# Designing an antibody Fv against a Clostridium DUF3850 protein

The starting design is an antibody Fv that sits across strands, a helix and loops of its target, a DUF3850 domain-containing protein from Clostridium. All structures and outcomes here are computed predictions, judged at the interface rather than measured.

Target: MEYKLNISEKDFNDIYFGRKKFLVRNDNIDFKIGDILILKEYENEKYTGNIMHRVITYIENNNAYLKEDFLILGIAEISKLYT

Starting design: VH: EVQLVESGGGLVQPKGSLKLSCAASGFIFSLYTMNWVRQAPGKGLEWVARIYNEVNDYVTYYADSVKDRFTISRDDSQSMLYLQMNNLKTEDTAMYYCVRLMFDYWGQGTSVTVSS VL: DIQMTQSPASLSASVGETVTITCRASGNIKKSLAWFQQKQGKSPQLLVYNGDGLVDGVPSRFSGSGSGTQYSLKINSLQPEDFGSYYCQHNDKGSVTFGGGTKLEIK

This is the structural model for those sequences.
Amino acid sequence: MEYKLNISEKDFNDIYFGRKKFLVRNDNIDFKIGDILILKEYENEKYTGNIMHRVITYIENNNAYLKEDFLILGIAEISKLYT
Amino acid sequence: EVQLVESGGGLVQPKGSLKLSCAASGFIFSLYTMNWVRQAPGKGLEWVARIYNEVNDYVTYYADSVKDRFTISRDDSQSMLYLQMNNLKTEDTAMYYCVRLMFDYWGQGTSVTVSS
Amino acid sequence: DIQMTQSPASLSASVGETVTITCRASGNIKKSLAWFQQKQGKSPQLLVYNGDGLVDGVPSRFSGSGSGTQYSLKINSLQPEDFGSYYCQHNDKGSVTFGGGTKLEIK
């Protein structure tokens, strides 16, 4: 599945350049490993025009330290290993 | 792996035309804003043009030095980026690079020489 | 449009030295500034984004700093592979500007 998600300018850049390799979400979406995230950059609630994609490689849910309805998505660039 | 491969460079006379191509692979090309950047021999980097994706209506931007002479375009179905260069001048002599969105991936370049 | 003034144009240094390259913007660019390394005969490679963000995989001896109109790239303990050219860049939606470059040569 492909999902369009809005993310902050800070997260977009940190993920794009590899400093951040995960997202914390509460979208109430049943994400699966292998799903494609279409990440749209927003600044002050306005789309900046920048988009990238990432693949979900790991899902952390059902964890006592996470607030209810929150999960952590491990993400990576799409590469030959995922295609 | 992400790959960007430029082609179409060569020797051309002033006022001539040339069309550069860039074949992209290893990513969903249609999502990404793309750029051309050039470098004259022994000189610095100069941004040339940018084209956005379909969501942004393929909007384009150009450096003043090439405006009205160069046209950036893309074919998302073939994962190709293009630069149509018209009315070429000797100062357009450079290595031309295909570059992804945030300048994280660069091709190896294709050489353009404008000389009489 | 924002203009980028990079200095010095060239710099000679020895292995093990620390060097600093600077860029000044003609207006506040809010840390929208990147640093690139280009080795002779190769395509440029991104080192730093947003003024001080180190791209994944870049050695920690590289660091960026600055805000507003003044930005710097610092290279601690120079290694033989660090010699080459360095460029700053401001990236805006409709305009991208590179600094004039700094050639870093072995002394």
């Amino acid at each position: 599945m492909e999902y369009k998600l809005n993310i902050s300018e800070k997260d977009f850049n940190d993920i794009y350049f590899g400093r951040k390799k995960f997202l914390v979400r509460n979208d109430n979406i049943d994400f699966k490993i292998g799903d494609i995230l279409i990440l749209k950059e927003y600044e002050n609630e306005k789309y900046t025009g920048n988009i990238m994609h990432r693949v979900i490689t790991y899902i952390e849910n059902n964890n006592a330290y996470l607030k209810e309805d929150f999960l952590i998505l491990g993400i990576a660039e799409i590469s030959k290993l995922y295609t | 792996e992400v790959q960007l491969v430029e082609s179409g460079g060569g020797l051309v006379q002033p006022k001539g035309s040339l069309k550069l191509s860039c074949a992209a692979s290893g990513f969903i090309f249609s999502l990404y804003t793309m750029n051309w950047v050039r470098q004259a021999p022994g000189k610095g980097l100069e941004w040339v043009a940018r084209i956005y994706n379909e969501v942004n209506d393929y909007v384009t931007y150009y450096a003043d030095s090439v405006k009205d002479r160069f046209t950036i375009s893309r074919d998302d179905s073939q994962s190709m980026l293009y630069l149509q260069m018209n009315n070429l001048k000797t100062e357009d002599t450079a290595m031309y690079y295909c570059v992804r969105l945030m300048f994280d991936y660069w091709g190896q370049g294709t050489s353009v020489t404008v000389s009489s | 449009d924002i203009q980028m003034t990079q200095s010095p144009a060239s710099l000679s240094a020895s292995v093990g030295e620390t060097v600093t390259i600077t860029c000044r913007a003609s207006g506040n660019i809010k840390k929208s500034l990147a640093w690139f390394q280009q080795k002779q005969g190769k395509s440029p490679q991104l080192l730093v984004y947003n003024g001080d963000g180190l791209v994944d995989g870049v050695p920690s001896r590289f660091s960026g700093s600055g805000s507003g109109t003044q930005y710097s790239l610092k290279i601690n303990s120079l290694q033989p592979e660090d010699f080459g050219s360095y460029y700053c860049q401001h990236n805006d939606k409709g305009s991208v500007t590179f600094g004039g470059g700094t050639k870093l040569e072995i002394k």

Numbering is sequential along each chain, and binder residues are marked VH or VL. CDR-H1 and CDR-H2 lie over target I38, G49, I51 and H53. CDR-H3 meets target F12, Y16 and F17, while VL Y49 and CDR-L2 cover the region around target F17. Each round is compared with the reference, the best design so far.

## VH L31→F and V55→L

Problem: What do VH L31→F in CDR-H1 and VH V55→L in CDR-H2 do together?

Solution: The modelled interaction gets stronger, and this becomes the reference. VH F31 keeps target H53 and trades I38 and I51 for I78, while VH L55 covers both I38 and I51. The pose shifts, costing VH Y32 a hydrogen bond to target H53. Broader hydrophobic coverage may help, but neither mutation can take sole credit.

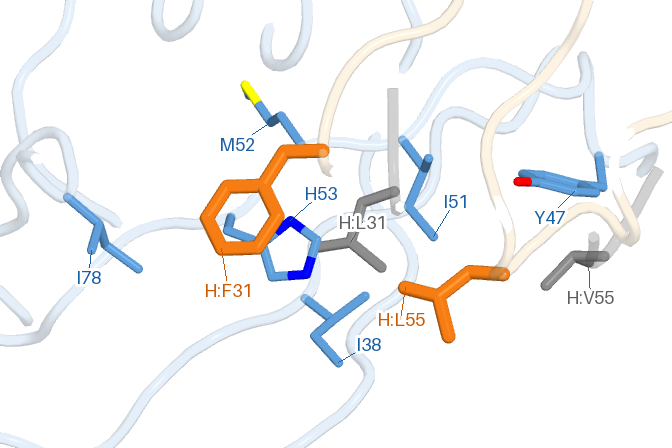
VH L31→F and V55→L, with old side chains gray, new ones orange, and target residues including I38, I51, H53 and I78 blue. Each close-up shows one of several predicted models, with close polar atoms joined by dashes; the text follows the consensus of the predictions, so the two can differ.

## VL L54→S

Problem: How does VL L54→S in CDR-L2 fare?

Solution: It is predicted to weaken binding. The leucine's backbone hydrogen-bonds to target R19, whereas serine only grazes that residue. Any amino acid has this backbone, so leucine may help by holding the loop in position.

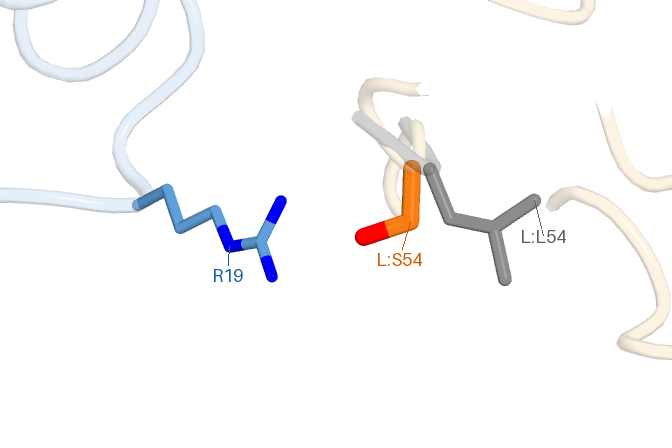
VL L54→S beside target R19.

## VL L54→W

Problem: What about a larger residue, with VL L54→W?

Solution: The mutation is predicted to be very damaging. No reliable pose emerges, so the fate of the bond to target R19 is unknown. Hydrophobic bulk alone seems unable to replace leucine.

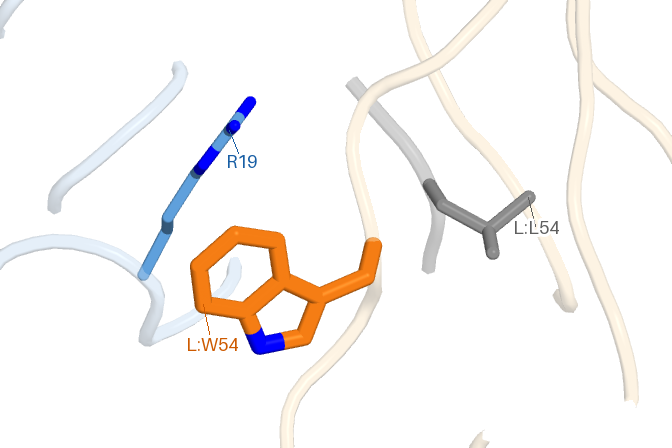
VL L54→W beside target R19.

## VH F31→Y and L55→R

Problem: What follows from pairing VH F31→Y with VH L55→R?

Solution: The modelled interaction gets weaker. Tyrosine keeps the contacts with target H53 and I78. Arginine retains target I38 and I51 and adds a salt bridge to E2 and a hydrogen bond to H53, but approaches the positive K4. Repulsion or the cost of burying polar groups may outweigh these gains; the two mutations cannot be separated.

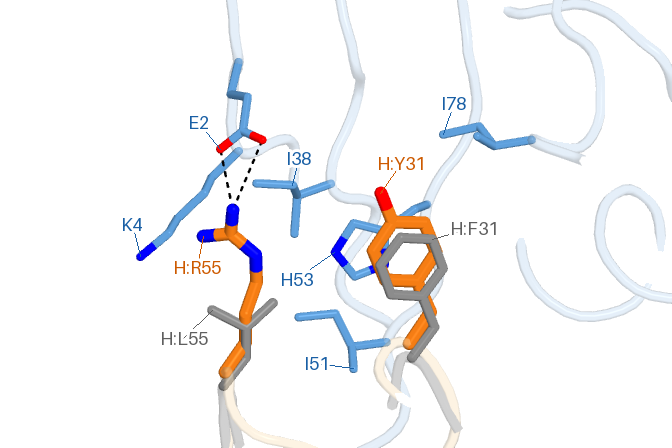
VH F31→Y and L55→R among target E2, K4, I38, I51, H53 and I78.

## VH M102→S

Problem: What is the effect of VH M102→S in CDR-H3?

Solution: Predicted binding weakens sharply. Methionine nestles against target F12, Y16 and F17, and with serine the complex cannot be placed with confidence. A short polar side chain probably leaves this aromatic cluster unfilled.

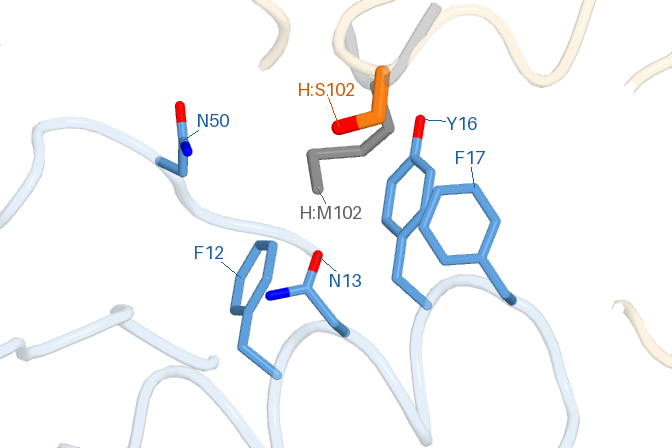
VH M102→S near target F12, Y16 and F17.

## VL L54→Q

Problem: How does VL L54→Q compare with the reference?

Solution: It is predicted to weaken binding greatly. The reference has its backbone bond to target R19, but this variant yields no dependable pose. With smaller, larger and polar replacements all faring worse, the loop may need both leucine's shape and its hydrophobicity.

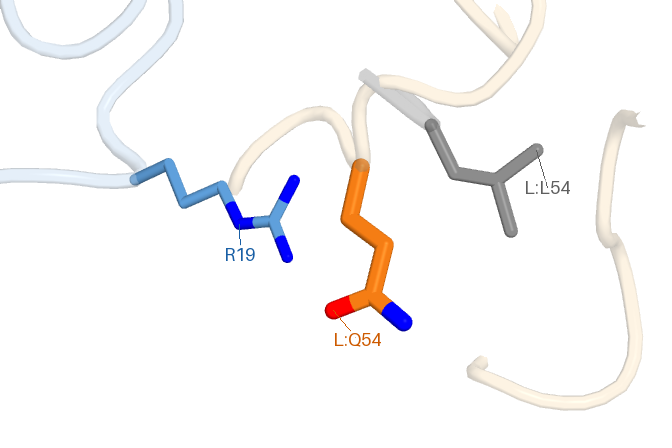
VL L54→Q beside target R19.

## VH Y32→F

Problem: What happens when VH Y32→F removes a hydroxyl from CDR-H1?

Solution: The mutation is predicted to be advantageous and joins the reference. Both rings rest against target Y16, so the contacts do not explain the gain. Possibly the hydroxyl is costly to bury without a partner.

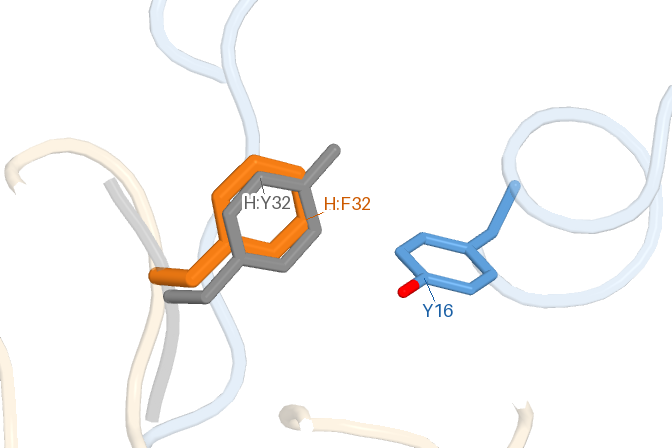
VH Y32→F next to target Y16.

## VH F31→L and Y52→N

Problem: What comes of VH F31→L together with VH Y52→N in CDR-H2?

Solution: The modelled interaction gets much weaker. Leucine keeps target H53 but loses I78, and asparagine scarcely reaches target G49, where the tyrosine lies. Losing either ring could be responsible.

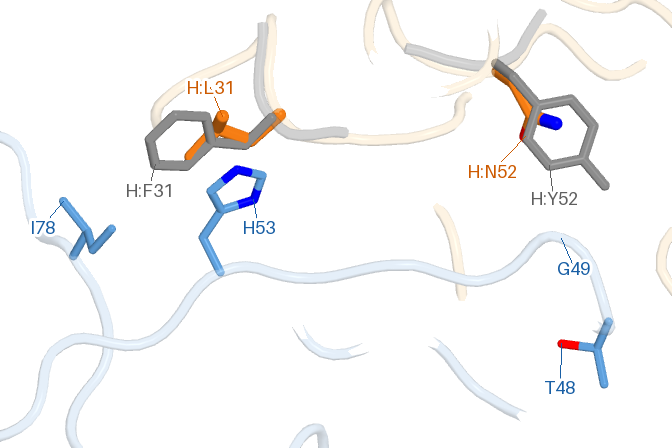
VH F31→L and Y52→N near target T48, G49, H53 and I78.

## VH L101→Q

Problem: How does CDR-H3 respond to VH L101→Q?

Solution: Binding is predicted to strengthen, and the reference takes on the glutamine. It exchanges leucine's contact with target Y16 for a hydrogen bond to the backbone of target I51, while VH M102 gains target N50. Its amide plausibly satisfies a backbone group that leucine cannot.

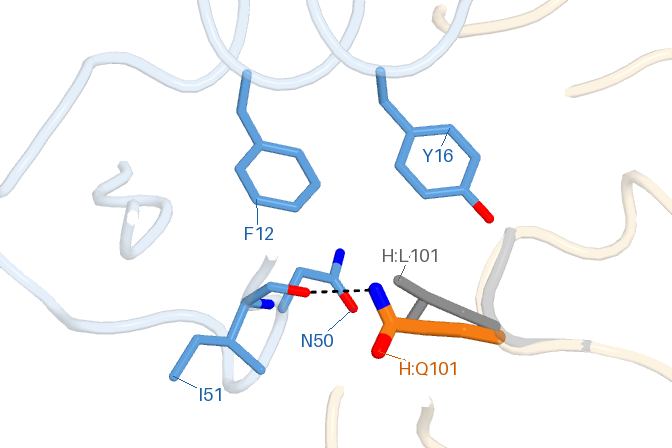
VH L101→Q among target F12, Y16, N50 and I51.

## VH N56→L

Problem: What does VH N56→L do in CDR-H2?

Solution: It is predicted to be severely damaging. Asparagine hydrogen-bonds to target Y47 and the G49 backbone; leucine touches both but bonds to neither. The pose shifts, and CDR-H1 loses target I78 and L81. The polar group may help anchor the Fv.

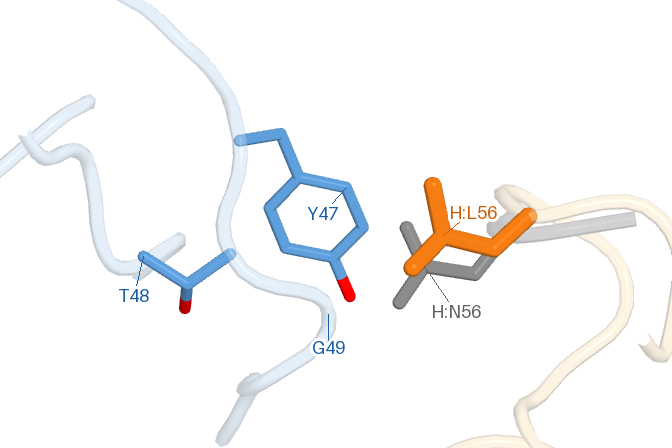
VH N56→L near target Y47, T48 and G49, with the old binder laid onto the new pose.

## VH N56→D

Problem: And what does VH N56→D do?

Solution: The mutation is predicted to be tolerated, with no clear gain, so asparagine stays. Aspartate keeps the hydrogen bond to target Y47 but loses the one to the G49 backbone. Set beside the leucine result, this suggests that the Y47 bond matters more.

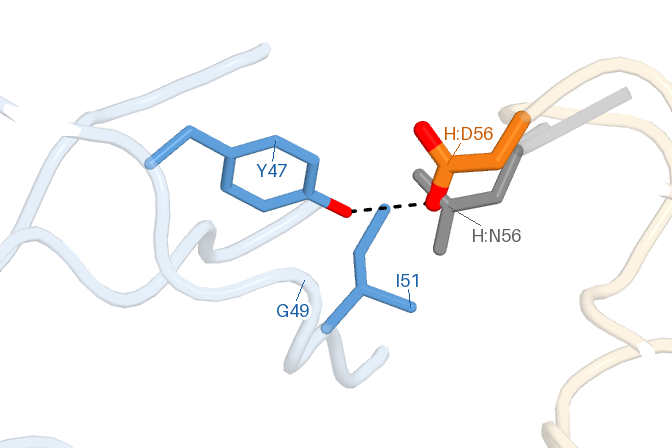
VH N56→D near target Y47, G49 and I51.

## VH G26→H

Problem: What is the result of VH G26→H in CDR-H1?

Solution: Predicted binding is essentially unchanged, and the reference keeps glycine. Neither residue makes lasting contact with the target, which probably explains the indifference.

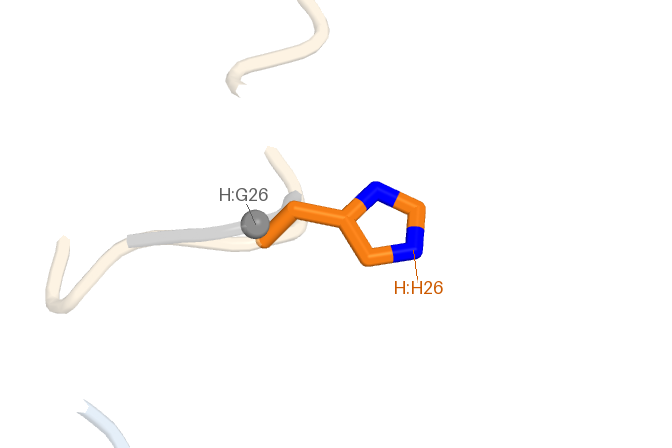
VH G26→H, with no target residue close enough to be drawn.

## VH Y52→R

Problem: Where does VH Y52→R lead?

Solution: The modelled interaction becomes far weaker. Arginine still lies against target G49 and adds hydrogen bonds to the T48 and G49 backbone, although VH I28 loses target L81. A flat ring may suit the exposed glycine better than a flexible, charged chain does.

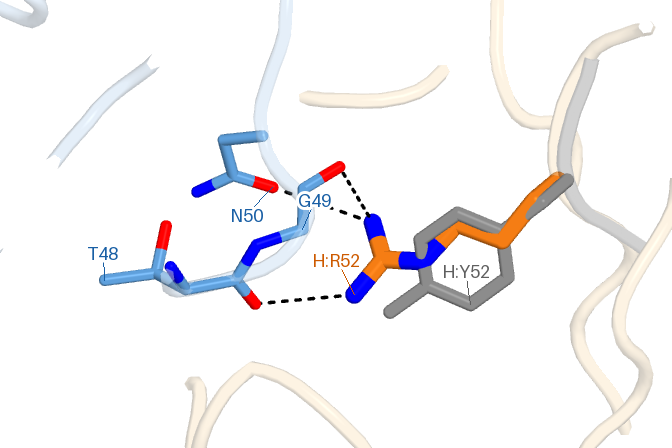
VH Y52→R near target T48, G49 and N50.

## VH F31→E

Problem: How does the design fare with VH F31→E?

Solution: A large loss of binding is predicted. Glutamate hydrogen-bonds to target H53 but gives up the ring's packing against H53 and I78. The pose shifts, with VH I28 losing target I78 and L81, and VH L55 losing I38. Charge seems a poor match for this largely hydrophobic patch.

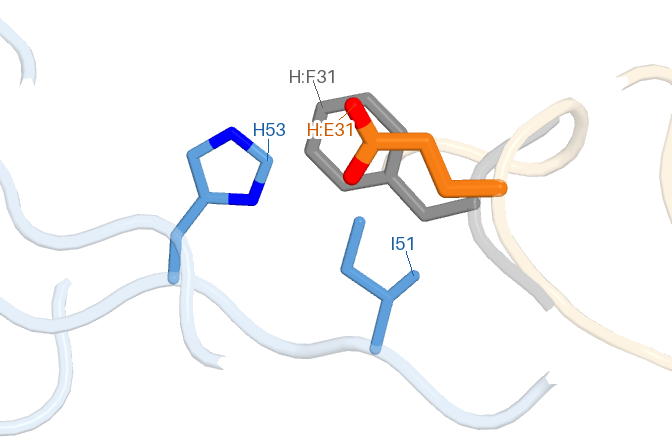
VH F31→E near target I51 and H53, with the old binder laid onto the new pose.

## VH G26→F and Y52→W

Problem: What do VH G26→F and VH Y52→W do in combination?

Solution: They are predicted to weaken binding. Phenylalanine reaches target Y82, and tryptophan keeps the G49 contact. However, the pose shifts, separating VH F31 from target I78 and VH L55 from I38. Either bulky ring might cause the displacement.

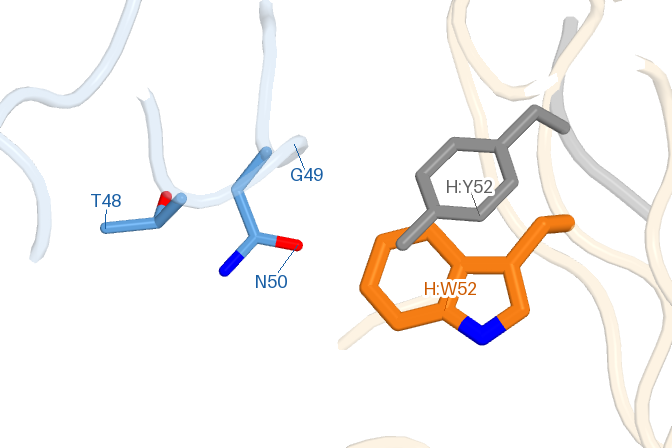
VH Y52→W near target T48, G49 and N50.

## VH L55→F

Problem: What does VH L55→F change?

Solution: The modelled interaction gets markedly weaker. Phenylalanine keeps target I51 but trades I38 for H53, and VH I28 loses target L81. Leucine's branched shape probably fits the two isoleucines better than a rigid ring does.

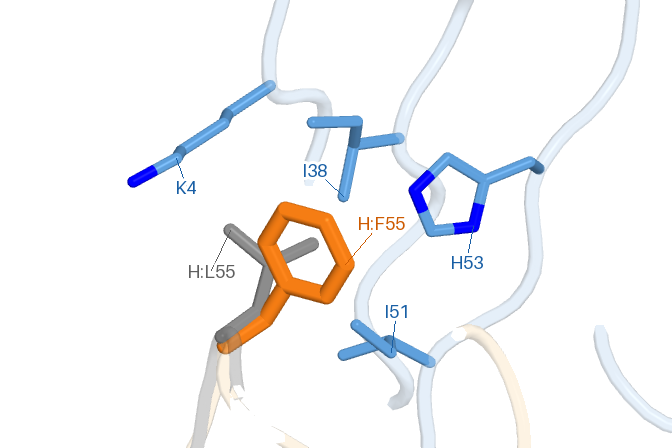
VH L55→F among target K4, I38, I51 and H53.

## VH N53→I

Problem: What is the outcome of VH N53→I in CDR-H2?

Solution: It is predicted to strengthen binding and enters the reference. Asparagine only brushes target I51, whereas isoleucine settles against it. This hydrophobic pairing seems to outweigh the lost packing of VH N56 with target Y47 and of VH M102 with N50.

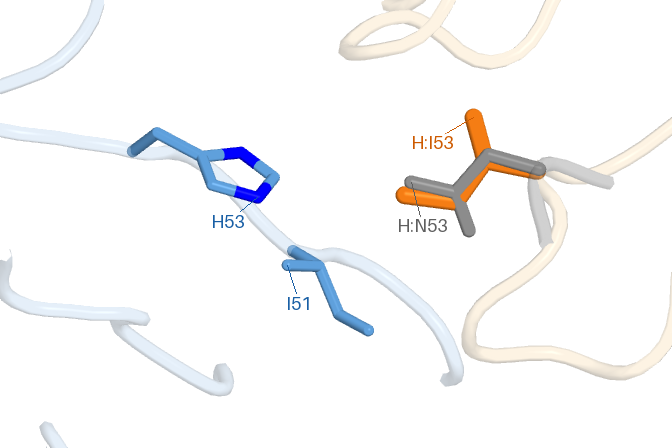
VH N53→I beside target I51 and H53.

## The final design

The best design carries VH L31→F, Y32→F, N53→I, V55→L and L101→Q, with VL unchanged. Its interface is modelled with confidence, and it is predicted to bind far more strongly than the start.

Final design: VH: EVQLVESGGGLVQPKGSLKLSCAASGFIFSFFTMNWVRQAPGKGLEWVARIYIELNDYVTYYADSVKDRFTISRDDSQSMLYLQMNNLKTEDTAMYYCVRQMFDYWGQGTSVTVSS VL: DIQMTQSPASLSASVGETVTITCRASGNIKKSLAWFQQKQGKSPQLLVYNGDGLVDGVPSRFSGSGSGTQYSLKINSLQPEDFGSYYCQHNDKGSVTFGGGTKLEIK

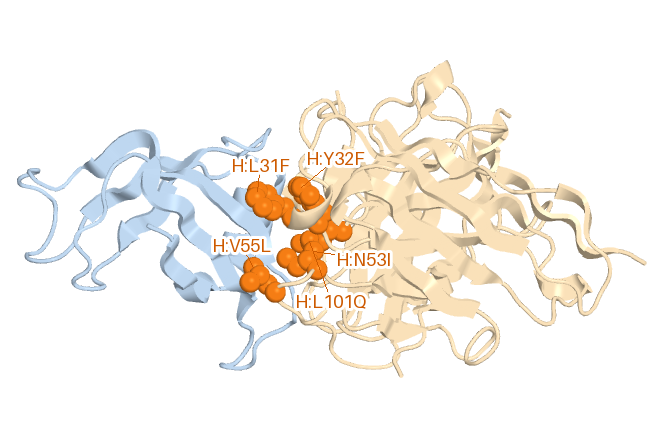
The whole final complex, with the target pale blue, the binder pale orange, and side chains that differ from the start as orange spheres.

## What this target wants

The predictions favor well-fitted hydrophobic side chains over the target's strands and the adjoining loop: VH I53 and L55 at target I51 and I38, and VH F31 at H53 and I78. At the aromatic helix, they favor VH M102 against target F12, Y16 and F17, with VH F32 beside Y16. VH Y52 is preferred over target G49, and VL L54 near R19.

Polar groups are favored at particular sites: VH Q101 for the target I51 backbone, and asparagine or aspartate at VH 56 for target Y47. VH R100 and D104 at target Y16, and VL Y49 at D14, also supply hydrogen bonds, though these positions are untested.

The predictions argue against glutamate at VH 31, arginine at VH 52, phenylalanine at VH 55, leucine at VH 56, serine at VH 102, and serine, glutamine or tryptophan at VL 54. They give little reason to trade a close hydrophobic fit for a charged side chain, even one that adds hydrogen bonds.